# A nanobody against a bacterial YCII-related domain

How does a binder cover greasy side chains without stranding the polar groups between them? This site on a bacterial YCII-related domain-containing protein poses that problem. The target's helices mix M18, L19, V31 and F35 with T20, H21 and H34, while its loops contribute P23 and L54 and its strands R52 and M89.

Target: MSDVTHYLYKIQPSRPEMLTHGPTPKEAEIVSQHFAYLKQLTEQGVVILAGRTLNTDESSFGIVILQADSETTARQVMNHDPAVKHEVMHAELFPYRIALMAQNDGP

Starting nanobody: QVQLQESGGGLVQAGGSLRLSCVASGRISSDTRSVWFRQAPGKERKFVAAILGGDTYYAESVKGRFTISRDNAKNTVHLQMNSLKPEDTAVYYCHSWDLITYISYWGKGTQVTVSS

Co-folded model of the target and the binder:
């Protein structure tokens, strides 16, 4: 059983007004740490892709696609995300299969 | 790096008006939300008003008296403050927040003092 090698977590603000009214100073600090966390994991190859939808209503969401050899490991990655840990955002984890990925042509 | 500079603060009598400006130096993405916060002595920074594109939001205590606006050509955000009350006395901070990277920039603040 080794054919699940990717996981996705969907992430959304716990307080929707963070996106419309801006963050509190505490929220701003924590989401800055959240971005740094994901950037480091992306550089290490643990995170394959991280992004968010550009709308700011309650339907907006971010996704993080990561590599892990077990659900337990993937859940630890999700739960150590500063935004999740400090409950500034909430997240849900799914096993995931990358079916297609475009080649980045770059500059 | 982006640096934010507030201006337009000062001393004004109750019922008066002030116009605050926040000028950004450096590159700002179109996904940047601009926010005014204020902080009274000994209290936490509190939300005043926010703007992204054409959408504006206000704290209940300032609705109808304050107007936030943005001049993209000048990289400037304004806060027009009318019908000022002594309770509006605070240091006002400009905040710029990138919705993609979550990078925050804060200005150093401008003092607004409303005398009764």
């Amino acid at each position: 059983m080794s054919d699940v090698t990717h996981y996705l977590y969907k992430i959304q603000p716990s307080r929707p007004e963070m996106l419309t009214h801006g963050p509190t100073p505490k929220e701003a600090e924590i989401v800055s740490q959240h971005f740094a966390y994901l950037k480091q994991l992306t550089e290490q190859g643990v995170v394959i892709l991280a992004g968010r939808t550009l709308n700011t209503d309650e339907s907006s969401f971010g996704i993080v696609i990561l590599q892990a050899d077990s659900e337990t490991t993937a859940r630890q990655v999700m739960n150590h995300d500063p935004a999740v840990k400090h409950e500034v955002m909430h997240a849900e984890l799914f096993p995931y299969r990358i079916a297609l990925m475009a080649q980045n042509d770059g500059p | 790096q982006v640096q934010l500079q507030e201006s337009g603060g000062g001393l004004v009598q109750a019922g008066g008006s002030l116009r605050l400006s926040c000028v950004a130096s450096g590159r700002i993405s179109s996904d940047t939300r601009s926010v005014w916060f204020r902080q009274a002595p000994g209290k936490e920074r509190k939300f005043v008003a926010a703007i992204l594109g054409g959408d504006t939001y206000y704290a209940e205590s300032v609705k109808g008296r304050f107007t936030i606006s943005r001049d993209n050509a000048k990289n400037t955000v304004h806060l027009q403050m009318n019908s000022l009350k002594p309770e509006d006395t605070a240091v006002y901070y400009c905040h710029s927040w990138d919705l993609i990277t979550y990078i925050s920039y804060w200005g150093k603040g401008t003092q607004v003092t409303v005398s009764s």

All structures and binding outcomes here are model predictions, and experiments might disagree. Numbering is sequential along each chain, not by an antibody scheme. Every mutation is in the binder, and each mutant is compared with the parent, the best design so far.

## Across the three CDRs

Problem. Would you expect D31→Y, in CDR1, to destabilise the complex?

Solution. No, predicted stability stays about the same. Aspartate only grazes target L54, whereas tyrosine rests against it. The added hydrophobic contact brings no evident benefit, so the parent stays.

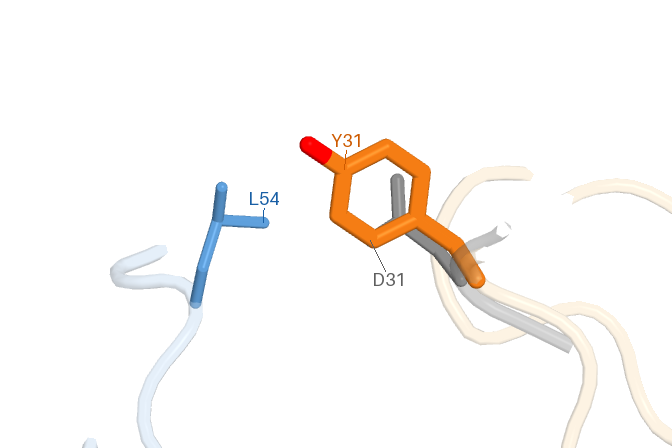
D31→Y beside target L54, with the old side chain gray, the new one orange and target residues blue. Throughout, dashed lines are the polar contacts of just the one model drawn; only those that persist from model to model count as bonds in the text.

Problem. Is H95→W, in CDR3, favourable for binding?

Solution. No, it is predicted to be strongly unfavourable. Histidine lies against target P23, but the mutant cannot be placed reliably. The larger indole may not fit there.

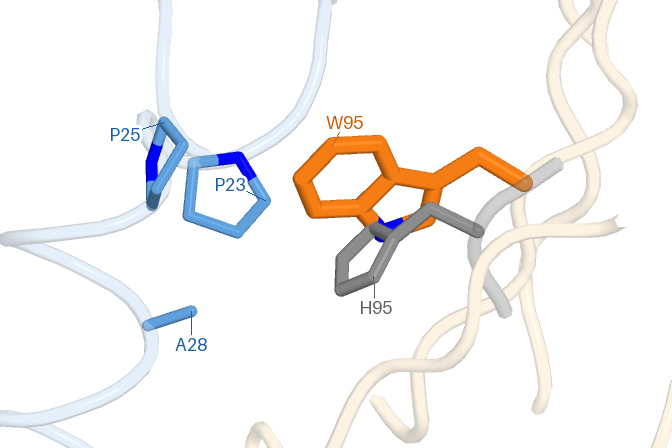
H95→W with target P23, P25 and A28.

Problem. Rank R33→G, in CDR1, against the parent: which binds more strongly?

Solution. The parent is predicted to. Its arginine hydrogen-bonds to the backbone of target L19 and T20 and leans on T20. Glycine has no side chain to do either, and the mutant's pose is uncertain.

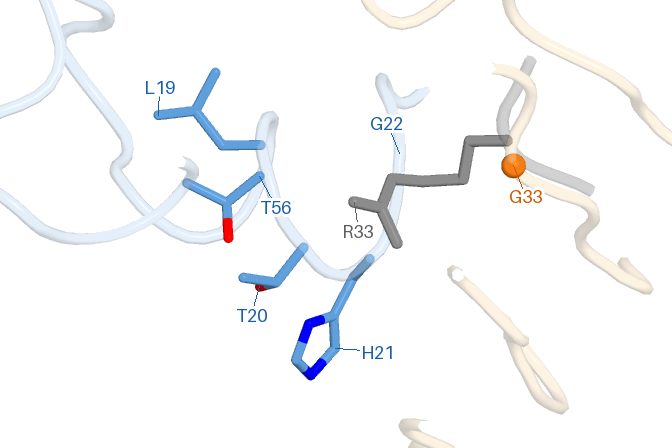
R33→G with target L19, T20, H21, G22 and T56.

Problem. Would dropping A50→R, in CDR2, from the panel mean missing a better binder?

Solution. No, predicted binding declines sharply. Alanine sits against target H21, where a long, charged side chain probably lacks room. No dependable pose emerges.

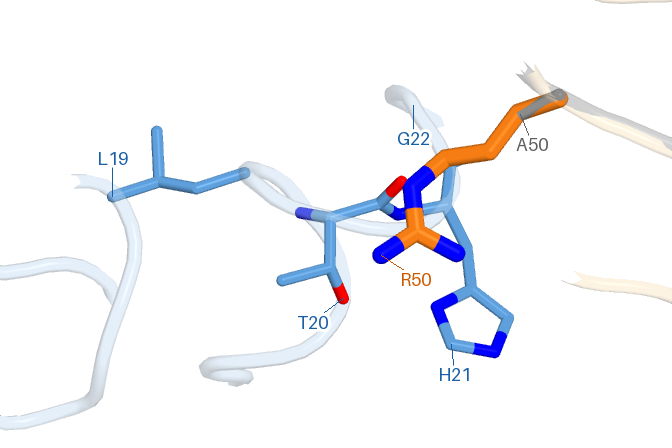
A50→R, laid onto the parent's pose, with target L19, T20, H21 and G22.

Problem. Should W97→L, in CDR3, destabilise the complex?

Solution. Yes, severely, according to the prediction. Tryptophan spans target M18, L19, P23 and V31, while the mutant has no well-defined pose. Leucine is hydrophobic too, but may lack the breadth to cover this patch.

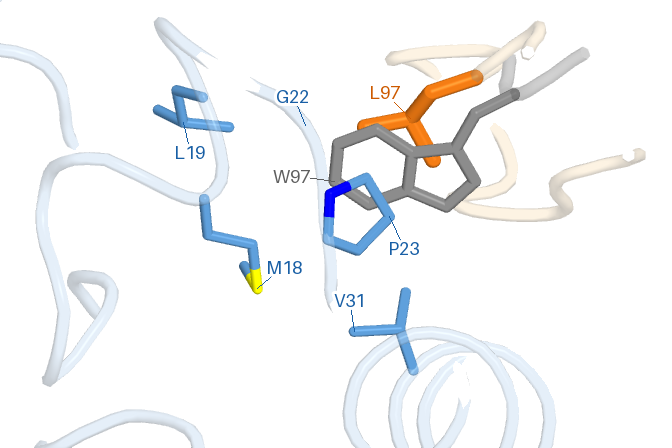
W97→L with target M18, L19, G22, P23 and V31.

Problem. Could you say whether R33→Y, in CDR1, favours binding?

Solution. It is predicted to be very unfavourable, and the pose becomes uncertain. Tyrosine offers bulk but probably cannot reproduce arginine's hydrogen bonds to the target's L19 and T20 backbone. Together with the glycine mutant, this points to a need for a flexible donor.

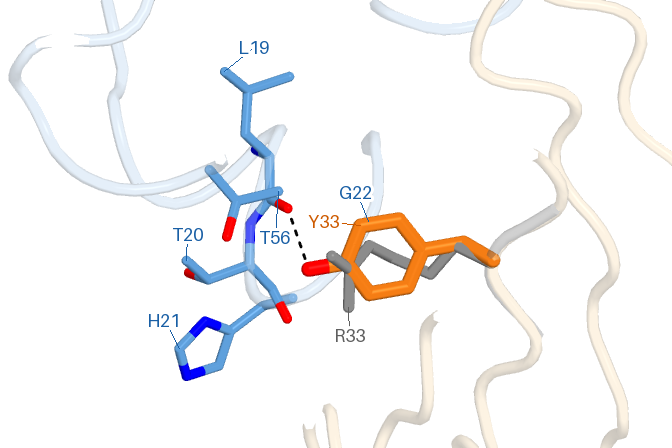
R33→Y with target L19, T20, H21, G22 and T56.

Problem. Which binds more strongly, the CDR2 mutant Y57→Q or the parent?

Solution. The parent, by prediction. Tyrosine lies against target T20 and H21, which glutamine merely brushes. Binder R45 also loses target P25, and binder A50 loses target H21. A flat ring may seat this region better.

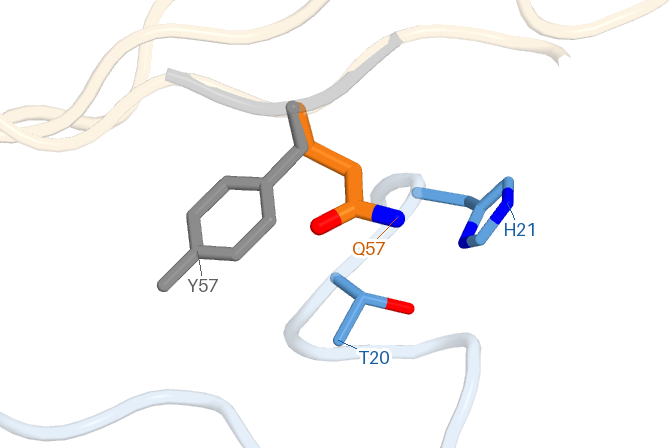
Y57→Q with target T20 and H21, the old binder laid onto the new pose.

## CDR3 and the target's V31 helix

Problem. Suppose Y102→K is left out of the panel. Is a better binder lost?

Solution. No, predicted binding falls steeply. Tyrosine contacts target V31, H34 and M89, and the mutant finds no trustworthy pose. Lysine presumably fits poorly, bringing a charge to a largely nonpolar surface.

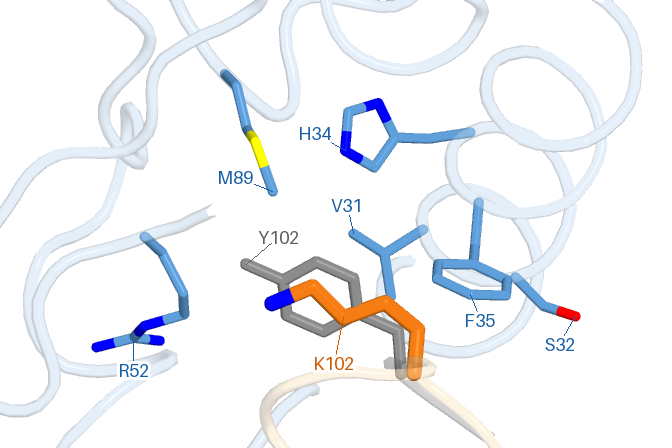
Y102→K with target V31, S32, H34, F35, R52 and M89.

Problem. Would you expect Y102→I to destabilise the complex?

Solution. Yes, the predicted loss is large, again with an uncertain pose. Isoleucine is uncharged, so charge cannot explain both results. Bridging target V31, H34 and M89 may require tyrosine's ring, reach or hydroxyl.

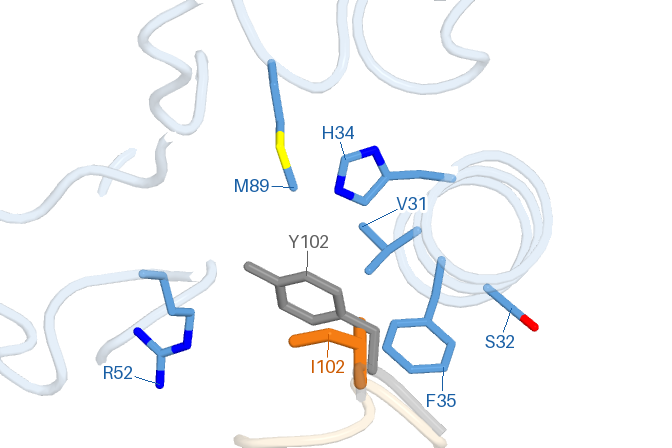
Y102→I with target V31, S32, H34, F35, R52 and M89.

Problem. Is S104→A a favourable change?

Solution. No, it is computed to be unfavourable, and the mutant's placement is unclear. Serine only skims target A28, which hardly explains the loss. Its hydroxyl might help shape CDR3.

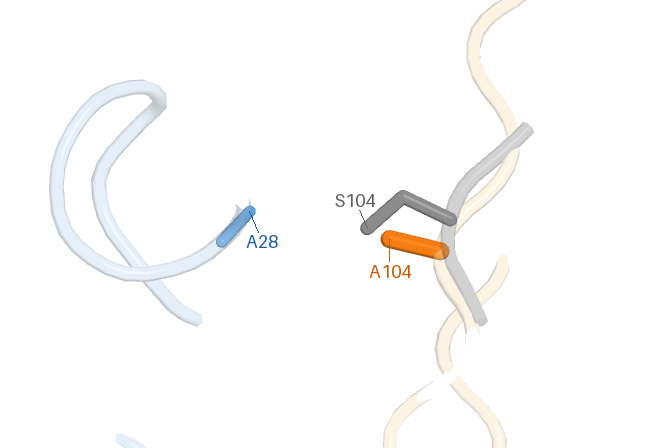
S104→A with target A28.

## The CDR1 and CDR2 side

Problem. Rank S34→M, in CDR1, against the parent.

Solution. The mutant is predicted to bind more strongly and becomes the parent. Neither side chain makes lasting contact with the target, so contacts do not explain the gain. Methionine may improve packing within the nanobody.

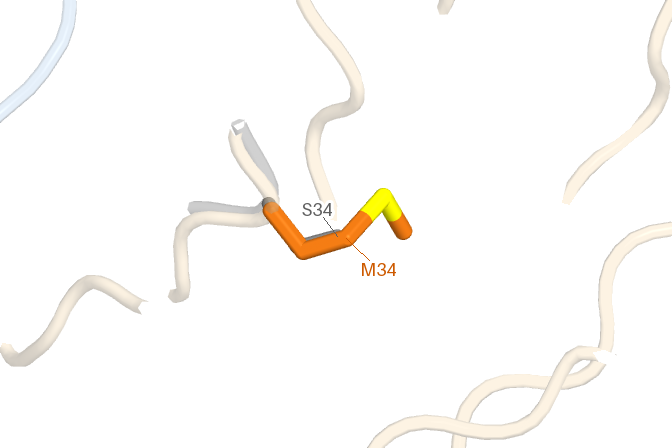
S34→M, with no target residue close enough to be drawn.

Problem. Would discarding Y57→H, in CDR2, mean missing a better binder?

Solution. Yes, predicted binding improves, and H57 joins M34 in the parent. Histidine retains tyrosine's contacts with target T20 and H21. The gain comes although binder R33 loses its hydrogen bond to the target's T20 backbone and binder A50 loses target H21. The smaller ring may suit this polar pair better.

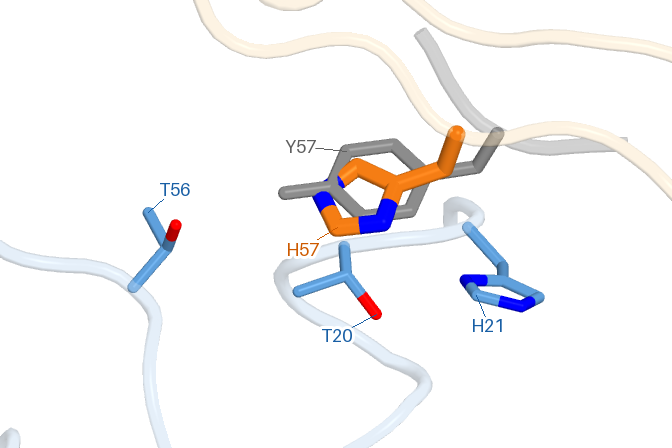
Y57→H with target T20, H21 and T56.

## The CDR3 and CDR2 contacts

Problem. Should S104→N, in CDR3, destabilise the complex?

Solution. Yes, it is predicted to. Serine has no persistent target contact in this parent, whereas asparagine hydrogen-bonds to target S32. Binder F37 and W106 gain target G22 and P25 respectively, while binder R33 stops resting on target L19. These mostly added contacts do not explain the decline. As the alanine mutant also hints, serine may suit the loop's shape.

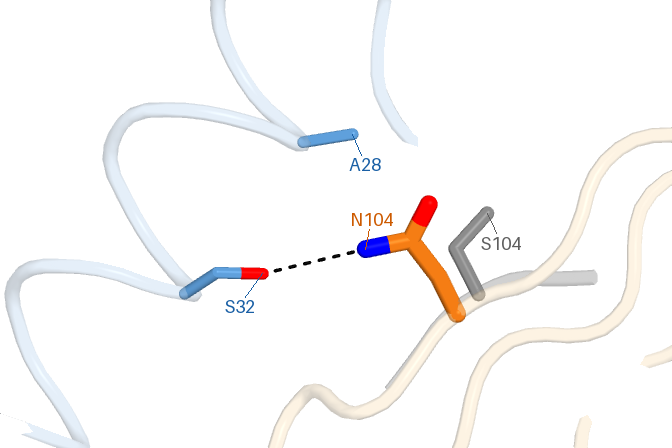
S104→N with target A28 and S32.

Problem. Does H57→K, in CDR2, favour binding?

Solution. No, it is predicted to be highly unfavourable. Lysine still contacts target T20 and H21, binder R33 regains its bond to the target's T20 backbone, and binder A50 regains target H21. The contacts therefore give no reason for the loss. Across tyrosine, glutamine, histidine and lysine, however, rings fare better than flexible chains.

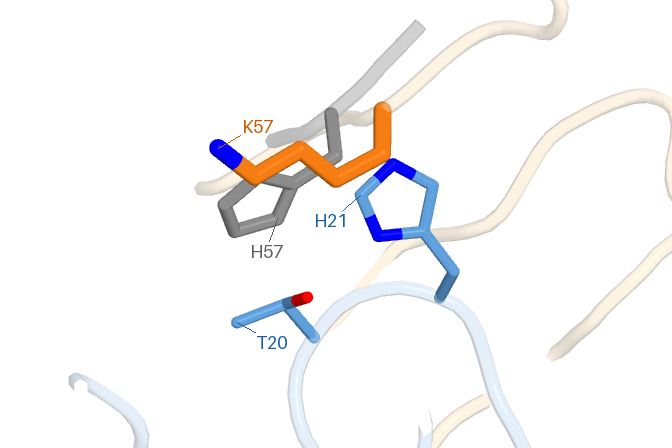
H57→K with target T20 and H21.

Problem. Rank T101→G, in CDR3, against the parent.

Solution. The parent is predicted to bind far more strongly. Threonine presses against target F35, which glycine scarcely reaches, and binder I100 loses target R52. Binder L99 gains a backbone hydrogen bond to target R52, and binder R33 and A50 recover the same contacts as with lysine at 57. These apparently cannot offset lost packing and a possibly floppier loop.

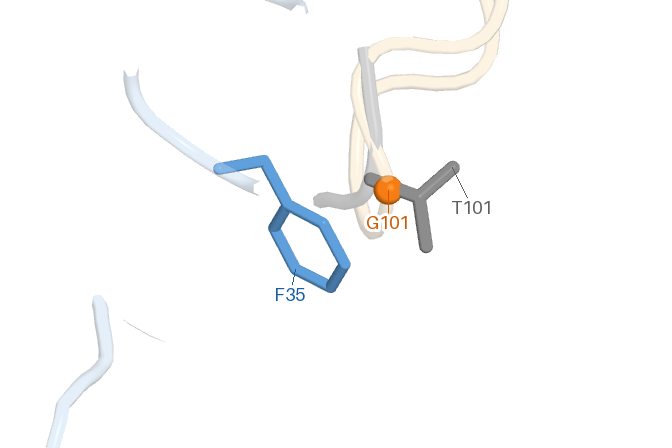
T101→G with target F35.

Problem. If W97→F, in CDR3, is dropped, is a better binder missed?

Solution. Yes, it is predicted to bind better and is carried forward. In this parent, tryptophan contacts target M18, L19 and P23. Phenylalanine keeps M18 and P23 and reaches target V31. Binder L99 takes over target L19, and binder R33 restores its bond to the target's T20 backbone. Given the leucine result, the patch seems to favour an aromatic face, with the smaller ring fitting better.

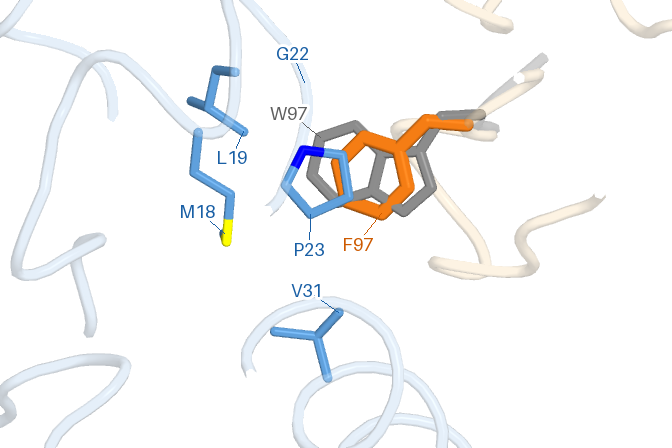
W97→F with target M18, L19, G22, P23 and V31.

## What this target wants

The best design combines S34→M, Y57→H and W97→F. It is predicted to bind far better than the starting nanobody, and its interface is modelled with confidence.

Final nanobody: QVQLQESGGGLVQAGGSLRLSCVASGRISSDTRMVWFRQAPGKERKFVAAILGGDTHYAESVKGRFTISRDNAKNTVHLQMNSLKPEDTAVYYCHSFDLITYISYWGKGTQVTVSS

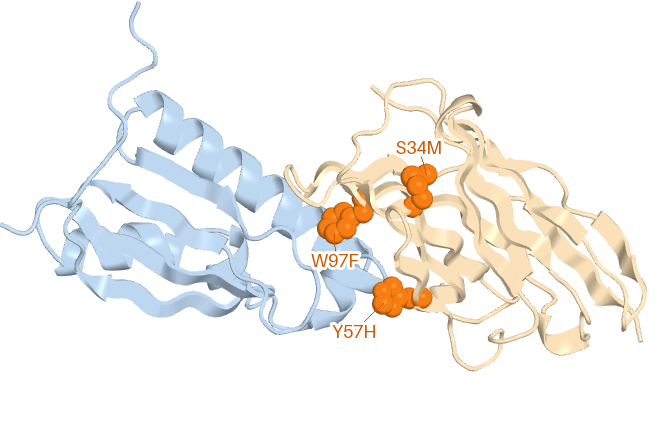
The final complex, with the target pale blue, the binder pale orange and side chains that differ from the start as orange spheres.

Around target L19 to H21, the predictions favour arginine at binder 33 for backbone hydrogen bonds and a ring at 57, preferably histidine. Binder V35 and F47 also contact target H21. Nearby, they favour alanine over arginine at 50, and methionine over serine at 34, which stays out of contact.

In CDR3, they favour histidine at 95 against target P23, phenylalanine at 97 over target M18, P23 and V31, threonine at 101 against target F35, and tyrosine at 102 across target V31, H34 and M89. Binder L99 and I100 add contacts with target L19 and R52 respectively, though neither is varied here.

The predictions disfavour replacing the rings at 57, 97 or 102 with non-aromatic side chains, adding bulk at 50 or 95, putting glycine at 101, and replacing R33 or S104. An extra contact or hydrogen bond does not by itself mean better predicted binding.